Designing a minibinder against a HEPN AbiU2-like protein

The target is a HEPN AbiU2-like domain-containing protein from Sphingobacterium siyangense, and the sequence shown may be one domain of it.

Target sequence: MIQMENKGLIEDYLFWMFKVTYEIEMHINAIVALDRVFSKLQRFSQQSADMIFYHNQLALIQSAYLLKSKPKRDEKHSIFTLRGFLYGQGVKINVDPLKKVMNDIDLFYTKNEIDISKIIRKRDGEAHQFKLSHQMKINNENYVSLNRNVELIYIAREILTDIHYILFERDFPNELKYDVNIYDKIYKNGLL

Starting design: MRRSDMSKAEKKRYLREVYGVVDPEEKEFKLIRLGGILAEMDELIEIVEEEERRRRRRHRRKRR

Co-folded model of the target and the binder:
């Protein structure tokens, strides 16, 4: 049960972030697909390594925007800002079942503070990746696990899905499905 | 053998022979990133596959 006058704005806000989680997942699934195709074909190409690298970079960039814990005024679509947005739209966030979800968001940021901070800082570092001195300072402390990134995005999607279900009692209007087998089709079916 | 168990030399060889890295000395940050992804790949595949199983279970539940 929700306040009806702002229903469209709320769903658009949630859907935008929900869509971003699928775009990130598309990049992750593309990395897995590329690994499988190239391992199977054992083809020697710098392009294959570049594709894996760039999909990882795009996933990190989008994850940083989605998870930003100290957003600027123009970064208003993050899991962190969700509480403030819903409150501003008249949603009763202090009453169950939404109260529990708001607490889950707080726990999410507390438990994953280090990993989220690394994701956000990696985005900033990638903007400067062609500076020589910046490149040479990459080490294990600055490394962001792709696996941790993916796990965080799955949790974020669950949070968005739970909020939407509580407010609208149905699934999101659209789900994006990306055909990540395009790489397999290029090398297997198109080259036979 | 899991790719997380590969030595540095084994990872470099894998990047060259399977992923097609032609110049392993170019763009040091890129090589460090690719090596990390390679080391995590087997676990990443497991994570992706488990999420697909979870999504199918969740989808069936919501149809009720």
């Amino acid at each position: 049960m929700i306040q009806m006058e702002n229903k469209g704005l709320i769903e658009d806000y949630l859907f935008w972030m929900f869509k971003v989680t699928y775009e990130i997942e598309m990049h992750i699934n593309a990395i897995v697909a590329l690994d499988r195709v190239f391992s199977k074909l054992q083809r020697f190409s710098q392009q294959s390594a570049d594709m894996i690298f760039y999909h990882n970079q795009l996933a990190l960039i989008q994850s940083a925007y989605l998870l930003k814990s100290k957003p600027k005024r123009d970064e208003k679509h993050s899991i962190f800002t969700l509480r403030g947005f819903l409150y501003g739209q008249g949603v009763k966030i202090n009453v169950d079942p939404l109260k529990k979800v708001m607490n889950d968001i707080d726990l999410f940021y507390t438990k994953n503070e280090i990993d989220i901070s690394k994701i956000i800082r990696k985005r900033d570092g990638e903007a400067h990746q062609f500076k020589l001195s910046h490149q040479m300072k990459i080490n294990n402390e600055n490394y962001v696990s792709l696996n941790r990134n993916v796990e965080l995005i799955y949790i974020a999607r669950e949070i968005l899905t739970d909020i939407h279900y509580i407010l609208f009692e149905r699934d999101f209007p659209n789900e994006l499905k990306y055909d990540v087998n395009i790489y397999d089709k290029i090398y297997k079916n198109g080259l036979l | 053998m899991r790719r997380s168990d590969m030595s540095k030399a084994e990872k470099k060889r894998y990047l060259r022979e399977v992923y097609g890295v032609v110049d392993p000395e170019e763009k040091e940050f890129k090589l460090i990133r690719l090596g990390g992804i390679l080391a995590e790949m087997d676990e990443l595949i497991e994570i992706v596959e488990e999420e697909e199983r979870r999504r199918r279970r969740r989808h069936r539940r919501k149809r009720r």

The site is largely helical. It includes the target's nonpolar Ile28, Val32, Phe38, Ile52, Phe53 and Leu146, alongside its polar Asp35, Ser39, Gln46, Asp50 and Asn147. The binder is a 64-residue minibinder with two helices joined by a loop. All structures here are computed, and each change in binding is a model's judgment of the predicted interface, not a measurement. Each candidate is made from, and compared with, the working design, the best one so far.

1. E40Y is expected to reduce affinity greatly. The binder's Glu40, in the second helix, hydrogen-bonds to the target's Ser145 and to the backbone of Leu146 and Asn147. With tyrosine, the model cannot place the binder reliably. A bulky ring is probably a poor substitute for a carboxylate that accepts bonds from backbone amides.

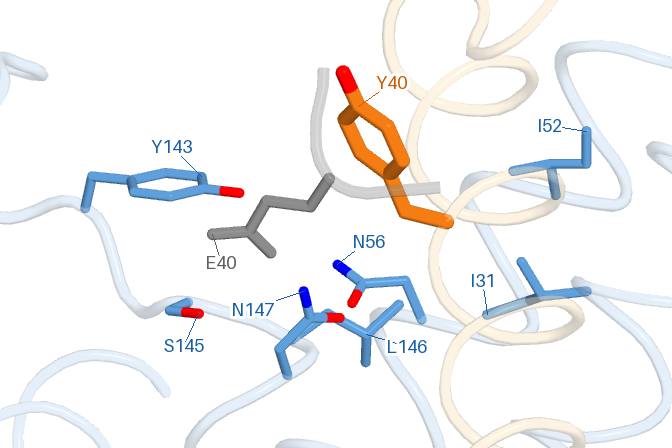
E40Y laid onto the earlier pose near the target's Ser145, Leu146 and Asn147, with the old side chain gray, the new one orange and target residues blue. Each close-up shows one of several predicted models, with close polar atoms joined by dashes; a bond that most other predictions lack is treated as absent in the text.

2. With M41K, predicted binding is much weaker. The binder's Met41 lies against the target's Ile31 and Asp35, whereas the lysine candidate has no dependable pose. Although lysine could in principle pair with the aspartate, the cost of burying its charge may outweigh that benefit.

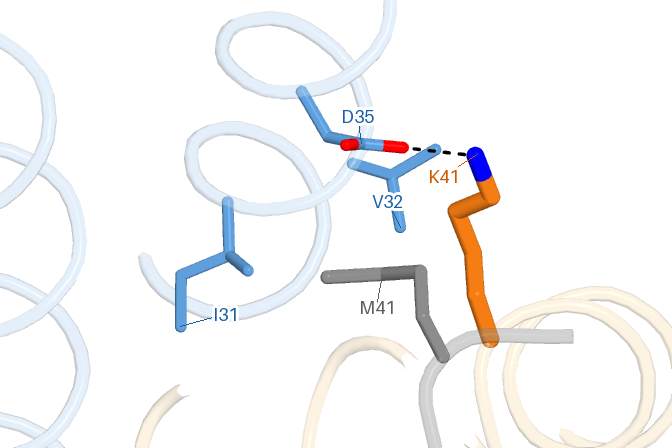
M41K beside the target's Ile31, Val32 and Asp35.

3. E40H underperforms in silico by a wide margin, and its placement is uncertain. Histidine can form hydrogen bonds, but like tyrosine it is a ring without a negative charge. It probably cannot reproduce the glutamate's fit against the target's Ser145 to Asn147.

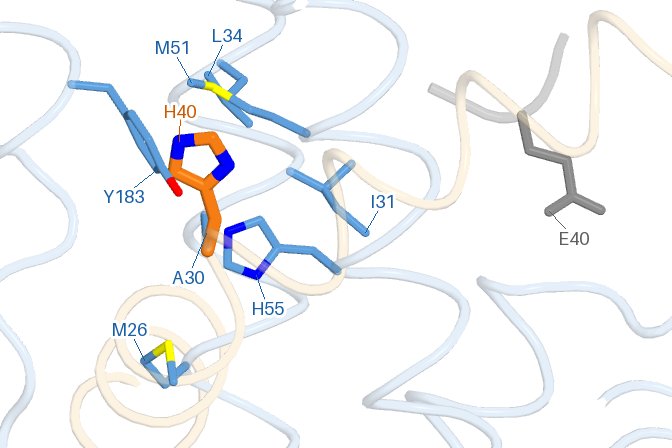
E40H laid onto the earlier pose, with the target's Met26, Ile31, Leu34 and His55.

4. Y19F and G20Y, both in the binder's loop, together outperform the starting design in silico. Tyr19 hydrogen-bonds to the target's Asp35 and rests on Ile52; Phe19, lacking the hydroxyl, lies instead against the target's Gln46 and Asp50. Tyr20, like the glycine before it, bonds to the target's Gln46 through its backbone. The pose shifts: the binder's Asp5 and Met6 reach the target's Ser39, and its Lys11 bonds to the backbone of the target's Asp35. Among the losses is the salt bridge from the binder's Arg3 to that aspartate. The gain may come from this reseating, but neither mutation can be credited alone. Both enter the working design.

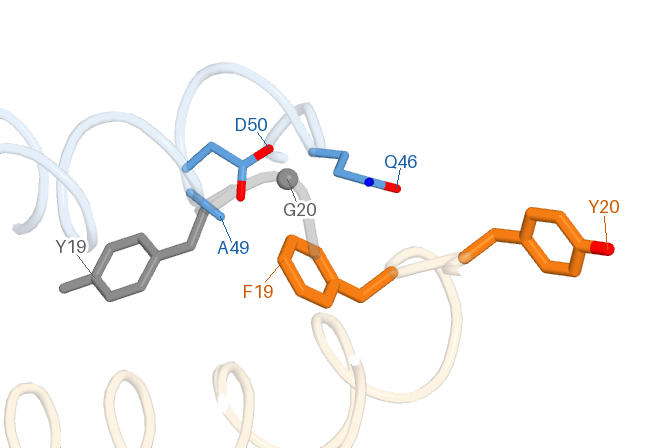
Y19F and G20Y near the target's Gln46, Ala49 and Asp50, with the old binder laid onto the new pose.

5. For K11F with E26K, predicted binding is far weaker, and no trustworthy pose emerges. The binder's Lys11, in the first helix, forms a salt bridge with the target's Asp35, hydrogen-bonds to Ser39 and leans on Phe38. Phenylalanine offers neither the charge nor the hydrogen bonds. The binder's Glu26 only grazes the target's Phe130, so losing the lysine is the likelier cause, although the pair does not isolate it.

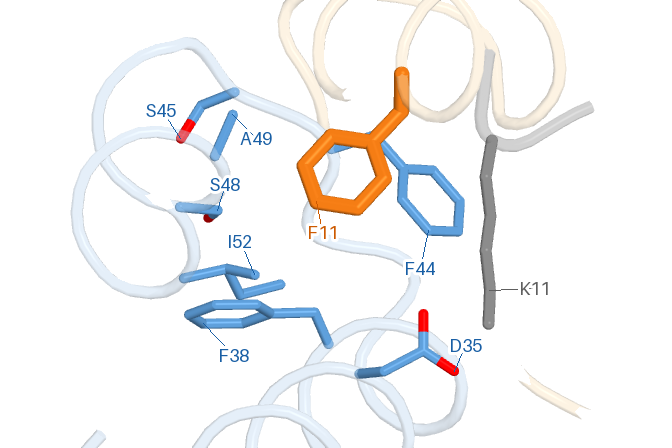
K11F among the target's Asp35, Phe38, Phe44 and Ile52.

6. L38F and M41Y are expected to reduce affinity sharply. In the working design, the binder's Leu38 just brushes the target's Asp35 and Phe38, and its Met41 now sits against the target's Val32 and Asp35. The candidate cannot be placed with confidence. Rigid rings on successive turns may crowd this face of the helix, though either mutation could be responsible.

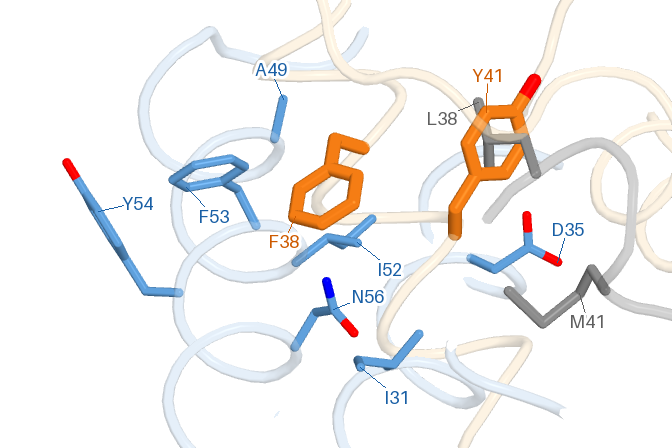
M41Y and L38F laid onto the earlier pose, near the target's Ile31, Asp35, Ile52 and Phe53.

7. K30Y underperforms heavily in silico. The binder's Lys30, in the second helix, lays its hydrocarbon stem on the target's Phe53 and forms a salt bridge with Asp50. Tyrosine keeps the packing but loses the salt bridge, and the binder's Phe19 also parts from that aspartate. The charge pair therefore seems to supply something that ring contact cannot replace.

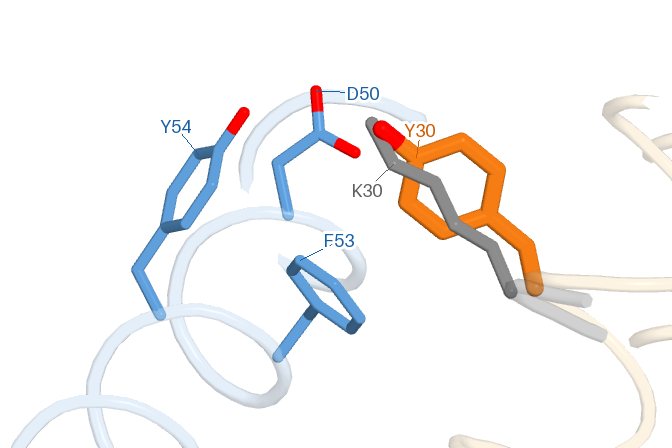
K30Y beside the target's Asp50, Phe53 and Tyr54.

8. Y14L combined with R54A makes predicted binding much weaker and leaves the pose unresolved. The binder's Tyr14, in the first helix, rests against the target's Phe38, Arg43 and Phe44 and hydrogen-bonds to the backbone of the last. Far along the second helix, the binder's Arg54 pairs with the target's Glu158. Leucine lacks the ring and hydroxyl, and alanine lacks the charge; either loss could matter.

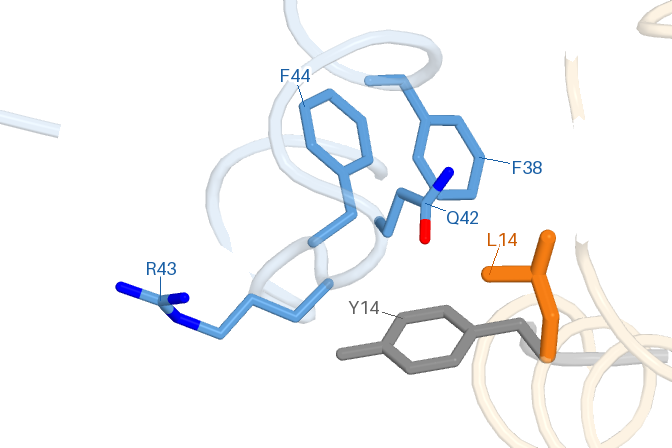
Y14L laid onto the earlier pose, beside the target's Phe38, Gln42, Arg43 and Phe44.

9. I47A is expected to reduce affinity. The binder's Ile47 fits against the target's Asn147, Glu151 and Tyr154, while alanine scarcely reaches Asn147 and Tyr154. The binder's Glu40 gains contacts with the target's Tyr143 and Ser145, but these apparently do not make up for the surface left uncovered.

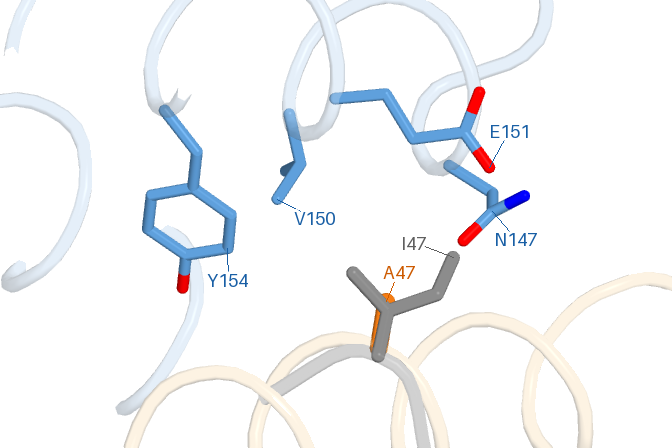
I47A facing the target's Asn147, Val150, Glu151 and Tyr154.

10. With L44D, the candidate underperforms severely in silico. The binder's Leu44 nestles among the target's Ile28, Val32, Asn147 and Val150, a mostly hydrophobic patch. Aspartate yields no reliable pose, probably because it fills less space and would carry a charge away from water into nonpolar surroundings.

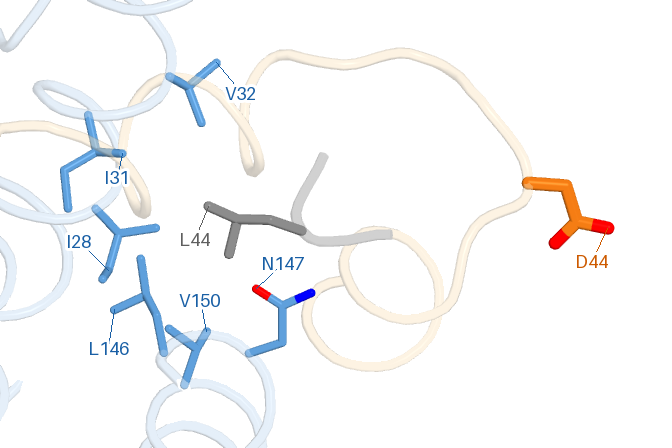
L44D laid onto the earlier pose, among the target's Ile28, Val32, Leu146 and Val150.

11. K30R and L44N together give far weaker predicted binding, with no settled pose. Arginine retains the positive charge that the binder's Lys30 presents to the target's Asp50, whereas asparagine puts a polar amide where leucine meets the target's Ile28 and Val32. Given the L44D result, position 44 is the stronger suspect, but the arginine's own effect remains unknown.

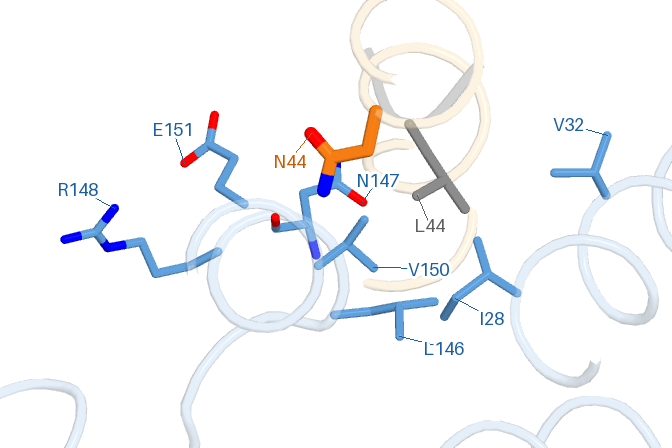
L44N laid onto the earlier pose, among the target's Ile28, Val32, Asn147 and Val150.

12. L34M underperforms in silico. At this position in the binder's second helix, leucine and methionine both lie against the target's Ala49, Ile52 and Phe53, so the contacts do not explain the difference. Branched leucine may simply fit more snugly than the flexible methionine.

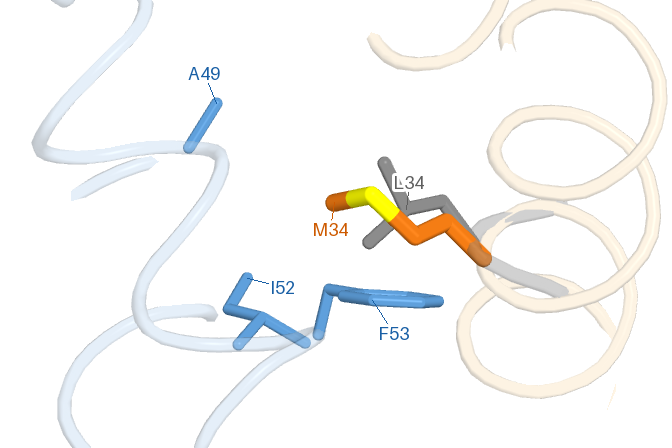
L34M against the target's Ala49, Ile52 and Phe53.

13. A9E leaves predicted binding essentially unchanged. Neither alanine nor glutamate at this position in the first helix makes lasting contact with the target. The binder's Lys11 loses its bond to the backbone of the target's Asp35, with no evident cost. The working design keeps Ala9.

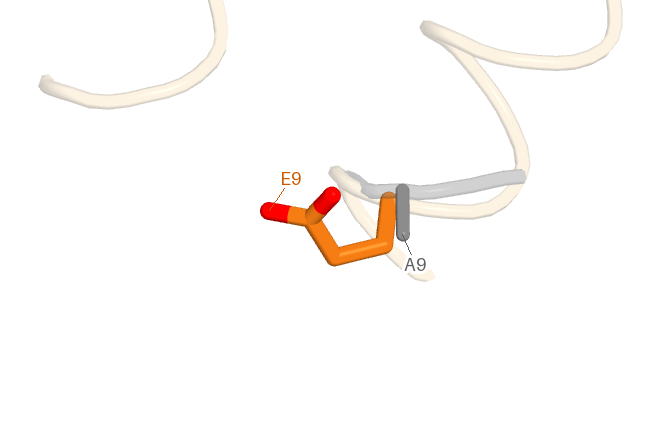
A9E, with no target residue close enough to be drawn.

14. I37Q is expected to reduce affinity substantially. The binder's Ile37 presses on the target's Ile52 and Asn56, one helical turn from its own Leu34. Glutamine might seem a suitable partner for the asparagine, yet the model finds no convincing pose. The position appears to need nonpolar packing more than a possible hydrogen bond.

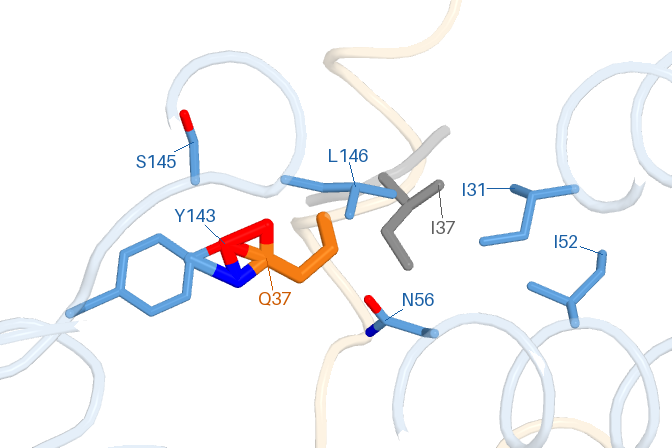
I37Q near the target's Ile31, Ile52, Asn56 and Leu146.

15. The pair Y14H and R54P underperforms markedly in silico and has no dependable placement. Histidine is shorter than the binder's Tyr14 and may cover the target's Phe38 less well. Proline removes the salt bridge to the target's Glu158 and tends to break helices. Since positions 14 and 54 again change together, their contributions cannot be separated.

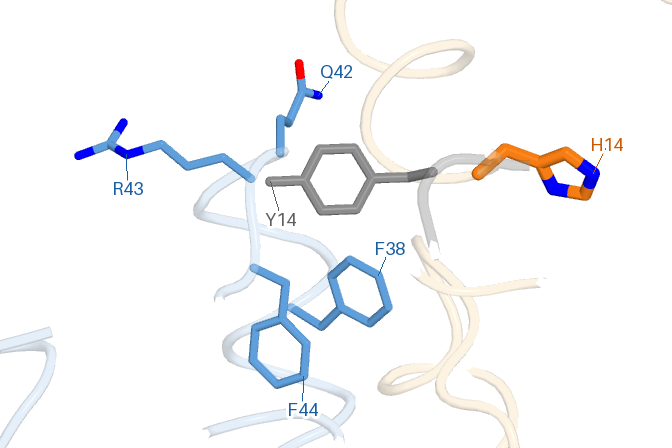
Y14H laid onto the earlier pose, beside the target's Phe38, Gln42, Arg43 and Phe44.

16. Under M41S, predicted binding is much weaker, and the binder's placement is again in doubt. Serine is probably too short and polar to cover the target's Val32 and Asp35 as Met41 does. Taken with the lysine and tyrosine candidates, this suggests a preference for a long, flexible, nonpolar side chain.

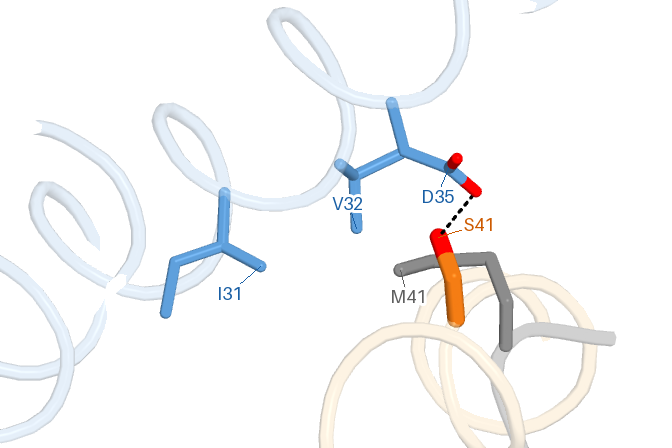
M41S beside the target's Ile31, Val32 and Asp35.

17. E25L with E40T is expected to reduce affinity steeply, and the model offers no firm pose. The binder's Glu25 hydrogen-bonds to the target's Ser133, which a leucine side chain cannot do. The binder's Glu40 now bonds to the target's Asn147 only through its backbone, so that contact does not explain why glutamate should matter. Threonine is less favorable in a helix, but either mutation may be the cause.

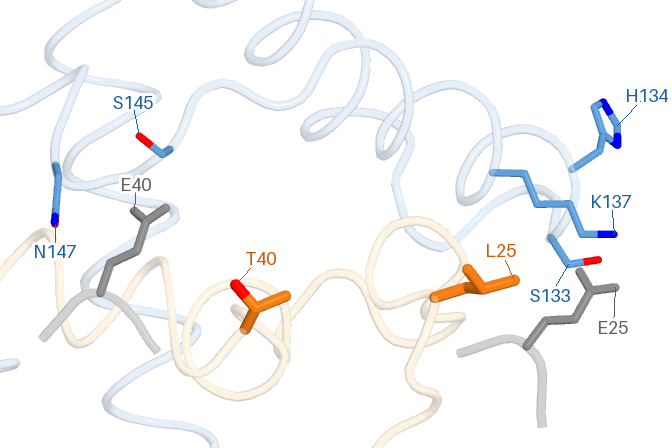
E25L and E40T laid onto the earlier pose, with the target's Ser133, His134, Ser145 and Asn147.

18. E51R outperforms the working design in silico. The binder's Glu51, late in the second helix, rests on the target's Tyr154 and forms a salt bridge with Arg157. Arginine keeps the tyrosine contact but puts like charges close together, so local charge pairing does not account for the gain. Its flat guanidinium group may suit the aromatic ring. Distant adjustments may also help: the binder's Asp5 meets the target's Lys40, and its Tyr14 moves from the target's Phe44 to Ser45 and the Gln46 backbone. The mutation is kept.

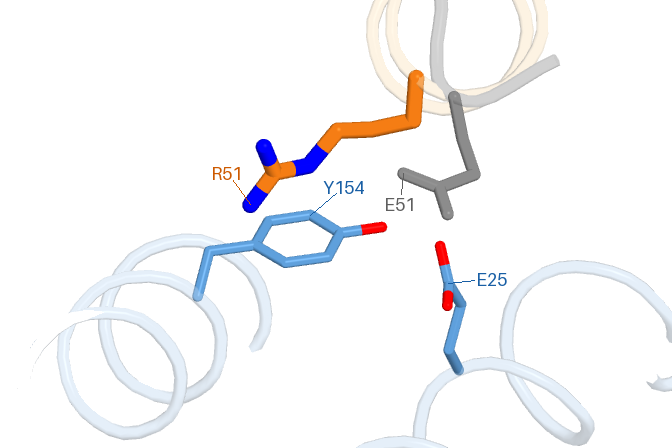
E51R near the target's Glu25 and Tyr154, with the old binder laid onto the new pose.

The best design overall carries Y19F, G20Y and E51R. Its predicted binding is much stronger than that of the starting design, and the model is confident in its interface.

Final design: MRRSDMSKAEKKRYLREVFYVVDPEEKEFKLIRLGGILAEMDELIEIVEERERRRRRRHRRKRR

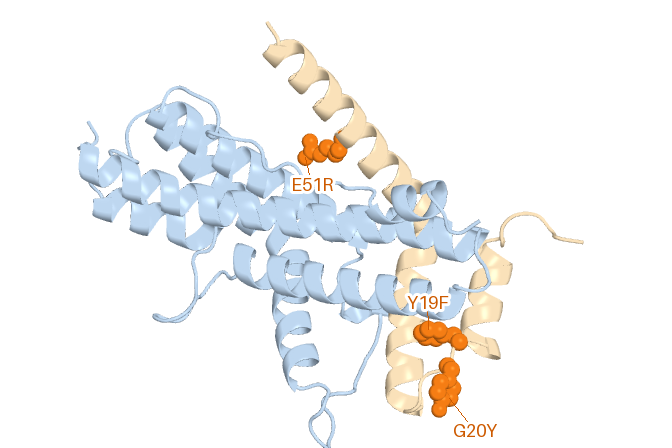
The whole final complex, with the target pale blue, the binder pale orange and the side chains that differ from the start as orange spheres.

The predictions favor a nonpolar stripe along the binder's second helix: Leu34 and Ile37 on the target's Ile52, Met41 and Leu44 on its Val32, and Ile47 on its Asn147. Shortening these side chains or making them polar is disfavored, and even methionine is a poorer choice at position 34. Beside the stripe, the model prefers the binder's Lys30 paired with the target's Asp50, and glutamate rather than a ring at binder position 40. It also favors the binder's Arg51 against the target's Tyr154, and Phe19 with Tyr20 in the loop beside the target's Gln46.

On the weaker evidence of paired mutations, the binder's Lys11 and Tyr14 are worth keeping around the target's Asp35 and Phe38, as is its Arg54. Above all, the predictions argue against introducing charged or polar groups into the nonpolar stripe, or giving up the Lys30 salt bridge for aromatic bulk.